Variants of an antibody Fv against the KinB signaling pathway activation protein

The target, the KinB signaling pathway activation protein from Bacillaceae: MAIVITNFREKQRSKKMDYERKVLRDLSLGQLRKEFQQIFRPFFEYSLLYQQEIEDACIDIAIDAYLLGAAYSRFAYHGETLNDIRNRSSVQENELVESLFDYWQFWCWGTEPMMESLQQCCQFYVERWWQEGYRNGEKRYKMRLH

The starting Fv: VH: QVQLQESGPGLVKPSETLSLTCTVSGFYLSRYDIHWVRQAPGKGLEWLGVIFSDGSTNYNTPFTSRLTISVDTSKNQFSLKLSSVTAADTAVYYCARATPSLFRHWGQGTLVTVSS VL: EIVLTQSPDFQSVTPKEKVTITCRASQSIRHSLHWYQQKPDQSPKLLIKHASTLASGIPSRFSGSGSGTDFTLTINSLEAEDAATYYCQQFSNGLATFGQGTKLEIK

The site was largely helical, with target acids D60, D64, E95, E98 and D102 alongside the aromatic Y103, F106 and W109. Numbering is sequential along each chain, and binder residues carry the label VH or VL. Each round tested substitutions on the parent, the best design up to that point. All structures and binding outcomes here were computed, not measured.

Round 1. VH S30Y, VH T99L and VL R30N were made together. VH S30 had no steady contact, VH T99 lay against target S99 and Y103, and VL R30 rested on target W109. The variant was predicted to be a poorer binder than the parent. It could not be placed reliably on the target, so the cause remained open.

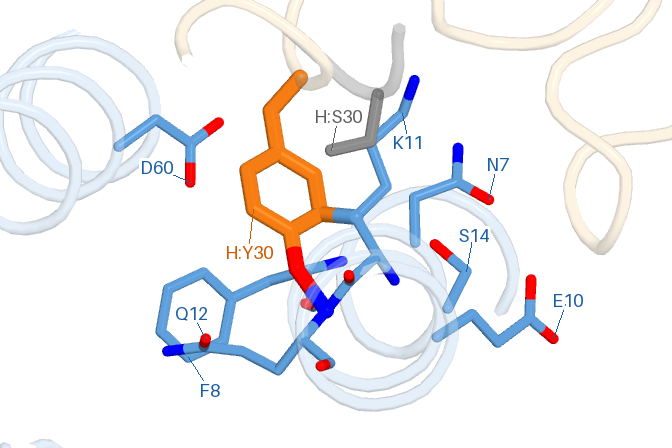
VH S30Y near target K11, S14 and D60, with the old side chain gray, the new one orange and target residues blue. These views use one predicted model apiece and draw its polar contacts as dashes; the text counts only contacts that most of the models share.

Round 2. VH S101A shortened a serine that touched target F106, and VL S92I enlarged one with no steady partner. Predicted affinity diminished relative to the parent. No dependable model of the complex emerged to separate their effects.

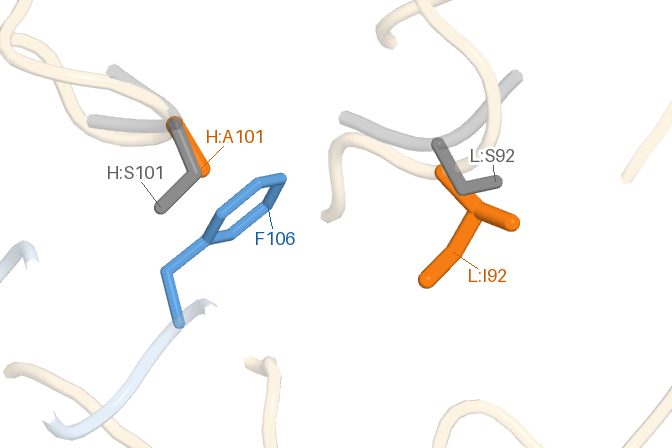
VH S101A and VL S92I with target F106.

Round 3. VH Y28F removed the hydroxyl from a tyrosine that hydrogen-bonded to target E20 and lay against K15 and L67. VL R30G removed the side chain resting on target W109. The computed binding outlook was negative. Either deletion could have cost a contact, but the variant's placement was too uncertain to tell.

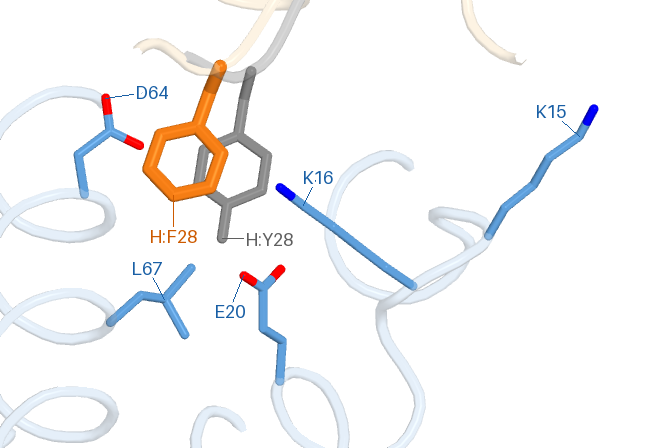
VH Y28F among target K15, E20 and L67.

Round 4. VH Y28R replaced the same tyrosine, while VH L102P changed a CDR-H3 leucine lying against target D102. The pair gave a better predicted binder and became the parent. The Fv shifted, with VH R28 forming salt bridges to target D60 and D64 and VH P102 staying against target D102. VH Y32 reached target S99 and VL H50 reached target F101, while VH T99 lost its packing and VH P100 left target Y103. Charge pairing or a stiffer loop could have explained the gain.

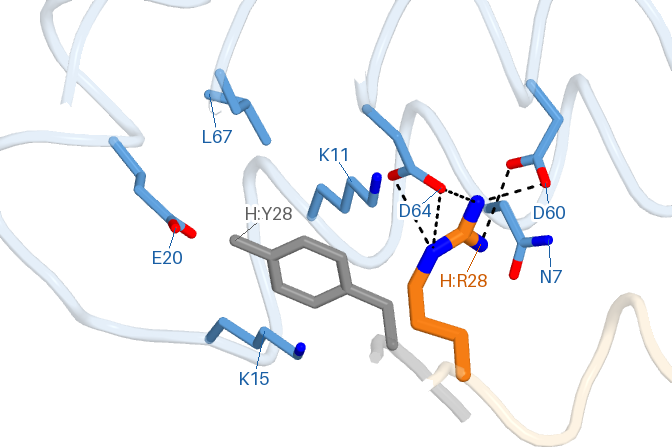
VH Y28R with target K15, E20, D60 and D64.

Round 5. VH R104T replaced an arginine that paired with target E95 and touched E98. VL K49Y replaced a framework lysine that bridged target E98 and D102 and lay against F101. Predicted affinity fell far below the parent's. No reliable pose was obtained, but withdrawing positive charge from this acidic stretch was a plausible cause.

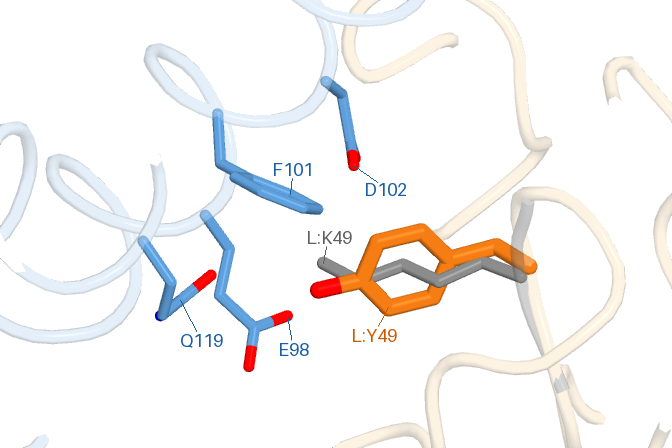
VL K49Y with target E98, F101 and D102.

Round 6. VH R97E and VH R104G changed arginines that each formed a salt bridge to target E95. The modelled outlook for binding was strongly negative. The new contacts were unresolved, though a glutamate might have repelled target E95, and glycine would have offered no charge and a looser loop.

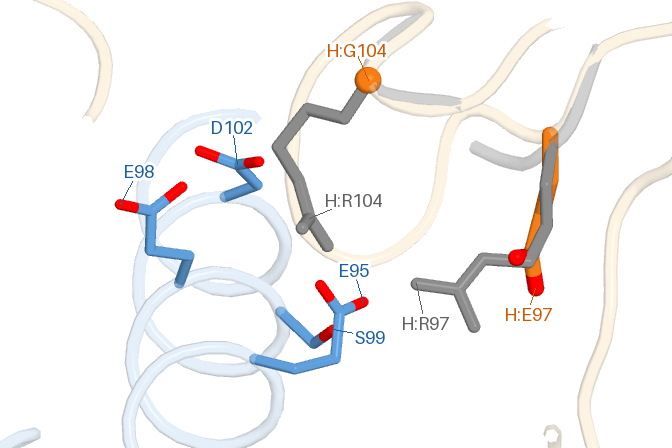
VH R104G and VH R97E with target E95, E98 and D102.

Round 7. VH R31N, VH H105Y and VL S56T were combined. In the parent, VH R31 paired with target D60, VH H105 hydrogen-bonded to target E95, and VL S56 hydrogen-bonded to target N94. A much poorer binder was predicted, with no trustworthy pose. Disrupted polar contacts were a reasonable explanation, but no single substitution could be blamed.

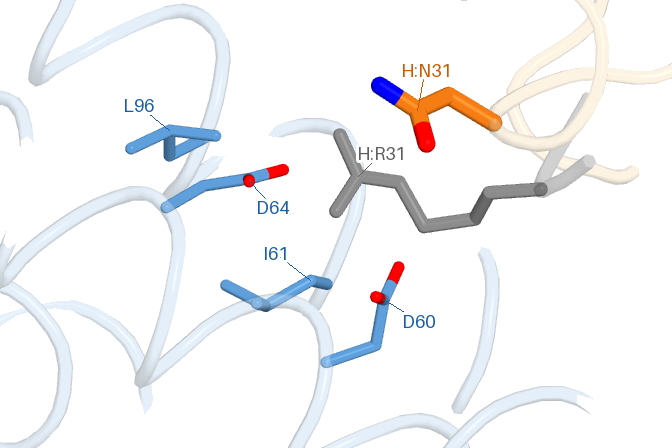
VH R31N with target D60, I61 and D64.

Round 8. VH H105Y was tried with VL K49Q, altering the histidine bonded to target E95 and the lysine bridging target E98 and D102. Computed affinity dropped sharply, and the binding geometry was uncertain. Neutral glutamine could not have preserved the salt bridges. Each replacement of VL K49 or VH H105 had accompanied a large loss, although neither position was changed alone.

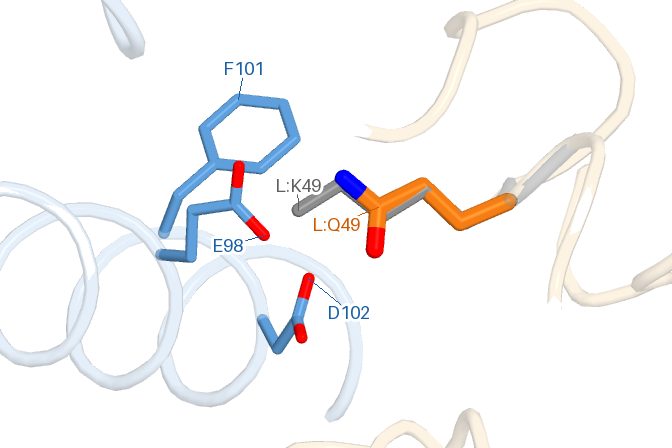
VL K49Q with target E98, F101 and D102.

Round 9. VH R28Y restored the starting tyrosine, alongside VH R97N and VL S52G. VH R28 had paired with target D60 and D64, VH R97 had paired with target E95, and VL S52 had grazed target M115. The predicted binding outlook was strongly positive, and this variant became the parent. VH Y28 and VL G52 made no steady contact, and VH N97 only brushed target E95. The Fv had shifted, however, taking VH Y32 off target S99 and settling VH F27 against target Q92, E95 and L96. This repacking around an unchanged residue may have outweighed the lost salt bridges, though which substitution allowed it was unknown.

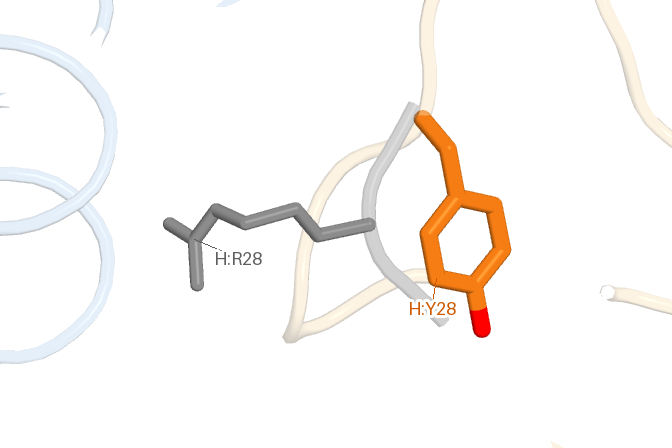
The VH R28Y substitution in close-up.

Round 10. VH D33W enlarged a residue with no steady contact, and VH P102Y replaced the proline against target D102. The result was expected to bind far more poorly than the parent. VH W33 packed against target Y103, F106 and W107, and VH Y102 hydrogen-bonded to target D102. Yet the Fv moved, separating VH V2 and VH Y32 from target E95 and breaking the bond from VH T99 to the target S99 backbone. The larger rings perhaps made their contacts at the expense of the overall fit.

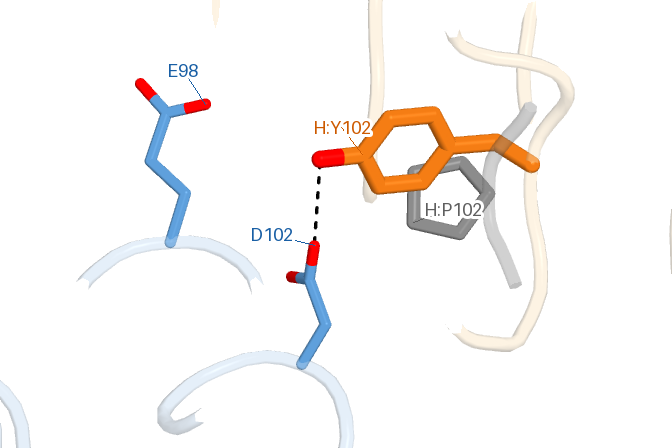
VH P102Y with target E98 and D102.

Round 11. VH D54Q and VL N93Q lengthened side chains that had no steady target partners. Predicted affinity was greatly diminished. VH Q54 met target E53, while VL Q93 lay against target W109 and made a backbone-to-backbone hydrogen bond with Q105. These contacts belonged to a different pose, apparently a less favorable one.

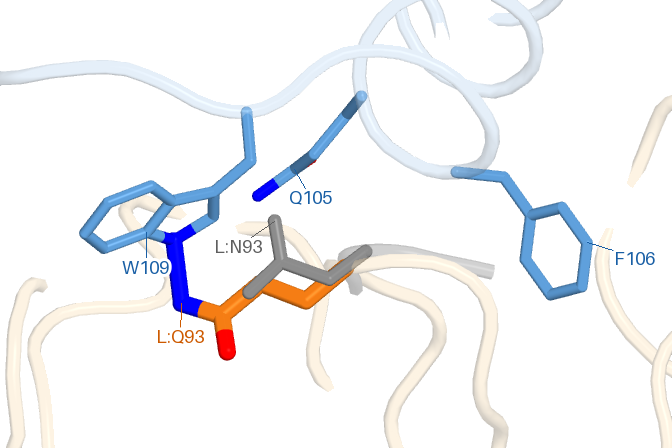
VL N93Q with target Q105, F106 and W109.

Round 12. VH S30D, VH S53Q and VH T99A came together. VH S30 had hydrogen-bonded to target D64, VH S53 had no steady contact, and VH T99 had packed against target S99 and Y103 while bonding to their backbone. The computed binding outlook was markedly negative. In a shifted pose, VH D30 lost target D64, VH Q53 only grazed target Y103, and VH A99 kept just its packing on that tyrosine. VH F27 and VH L29 also left target L96. Repulsion between carboxylates and loss of the threonine hydroxyl were both plausible causes.

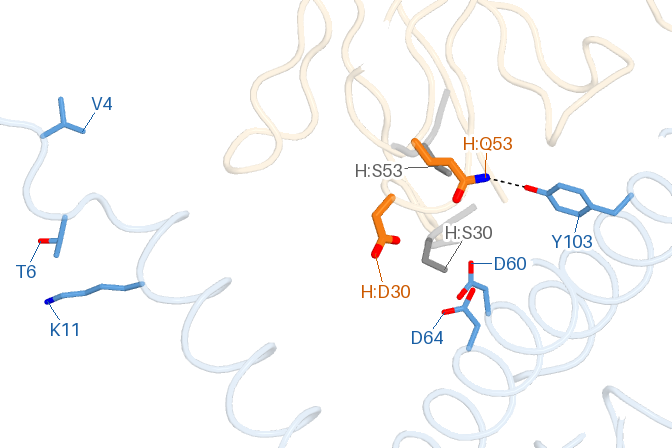
VH S30D and VH S53Q with target D60, D64 and Y103.

Round 13. VH F52Y added a hydroxyl to a ring without steady contacts, and VL T53E replaced a threonine that brushed target F101 and M115. The variant was predicted to be a far weaker binder, and its position was uncertain. An added negative charge near the target's acidic helix may have been unfavorable.

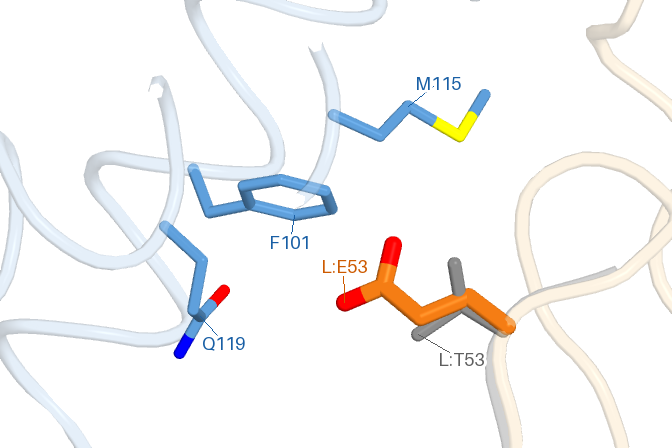
VL T53E with target F101, M115 and Q119.

Round 14. VH F52Y was paired with VH D33L, neither original residue having a steady contact. Predicted affinity was roughly retained, and the parent was kept. VH L33 grazed target Y103, while VH Y52 found no partner. A shift brought VH S101 and VL R30 to target F106, perhaps offsetting the departure of VH F27 from target Q92, E95 and L96. The tolerance of VH F52Y here cast suspicion on VL T53E in the previous round.

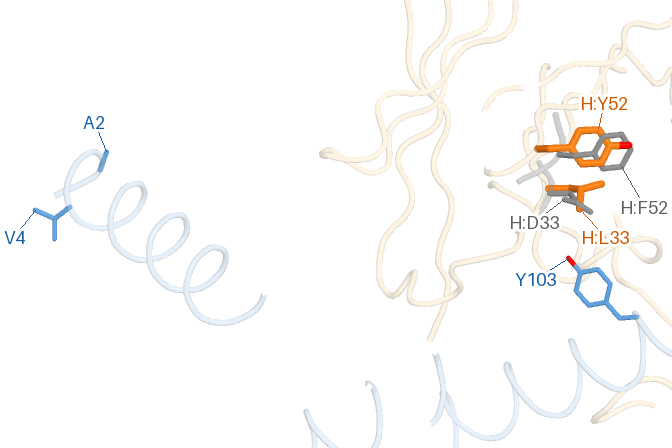
VH D33L and VH F52Y with target A2, V4 and Y103.

Round 15. VH S53L and VL N93I put hydrophobic side chains at polar positions lacking steady contacts. The outlook for binding was predicted to be much worse. VH L53 found no partner, and VL I93 only skimmed target L48, Q105, F106 and C108. The Fv shifted, taking VH V2 off target E95 and VH F27 off target E95 and L96, losses that such glancing contacts probably could not repay.

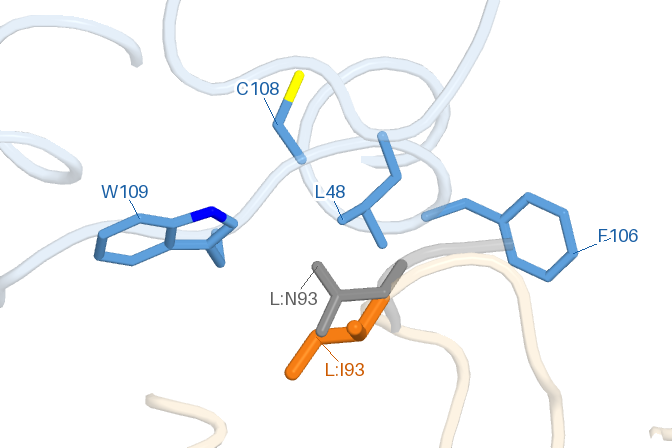
VL N93I with target L48, F106, C108 and W109.

Round 16. VH S101A changed a serine that lightly touched target D102, and VL S32N changed one with no steady contact. The pair was predicted to bind better than the parent and was carried forward. VH A101 brushed target D102 and F106, and VL N32 brushed target Q105 and F106. Elsewhere, VH F27 gained target L68 and VH Y32 left target E95. A closer fit around target F106 may have helped. VH S101A had also accompanied a loss in round 2, so its partner substitution or the surrounding design probably mattered.

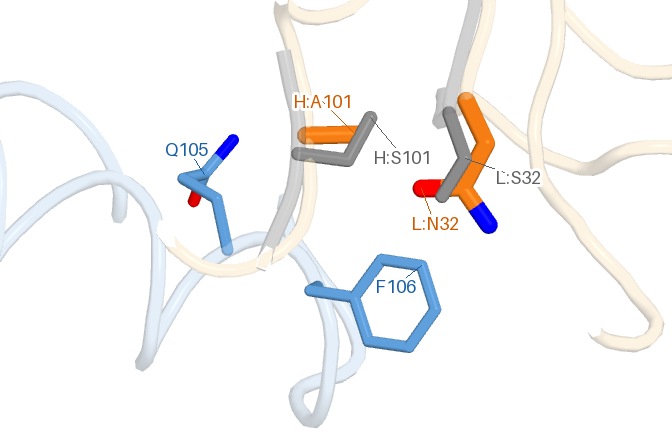
VH S101A and VL S32N with target Q105 and F106.

The round 16 variant was the best design overall: VH: QVQLQESGPGLVKPSETLSLTCTVSGFYLSRYDIHWVRQAPGKGLEWLGVIFSDGSTNYNTPFTSRLTISVDTSKNQFSLKLSSVTAADTAVYYCANATPAPFRHWGQGTLVTVSS VL: EIVLTQSPDFQSVTPKEKVTITCRASQSIRHNLHWYQQKPDQSPKLLIKHAGTLASGIPSRFSGSGSGTDFTLTINSLEAEDAATYYCQQFSNGLATFGQGTKLEIK

It differed from the start by VH R97N, VH S101A, VH L102P, VL S32N and VL S52G. Its predicted binding was far better than the start's, and its interface was modelled with moderate confidence.

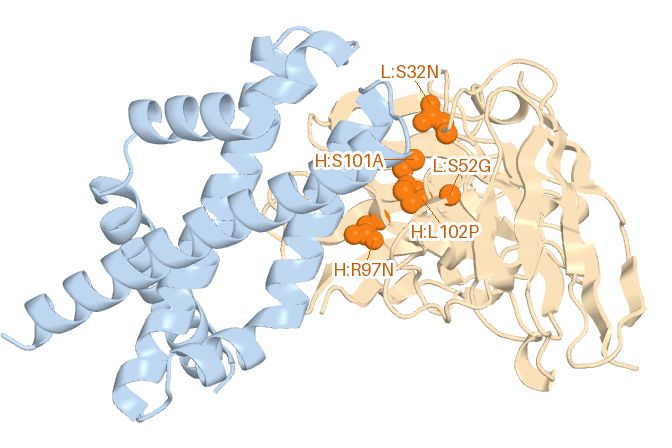
The final complex, with the target pale blue, the binder pale orange and side chains differing from the start shown as orange spheres.

The predictions favored a binder that met the target's acids with positive charges and hydrogen-bond donors. VH R104 paired with target E95 and D102, VL K49 with target E98 and D102, and VH R31 with target D60. VH H105 and VL H50 bonded to target E95 and D102, respectively. Small hydroxyl side chains suited VH S30, beside target D64, and VH T99, against the target S99 backbone.

They also favored nonpolar packing on either side of this charged center. On one side, VH F27 lay against target L68, Q92, E95 and L96, supported by VH L29 and VH V2. On the other, VH P100 and VL F91 met target F106, and VL R30 rested on target W109. Compact residues at VH 101 and 102 suited the approach to target D102.

With the caution that no substitution was tested alone, the predictions argued against removing the charges of VH R31, VH R104 or VL K49, adding acids at VH 30 or VL 53, placing bulky rings at VH 33 and 102 together, or replacing VL N93 with glutamine or isoleucine. Neither a new contact nor an extra salt bridge ensured stronger predicted binding, which appeared to depend on how the whole Fv sat on the target.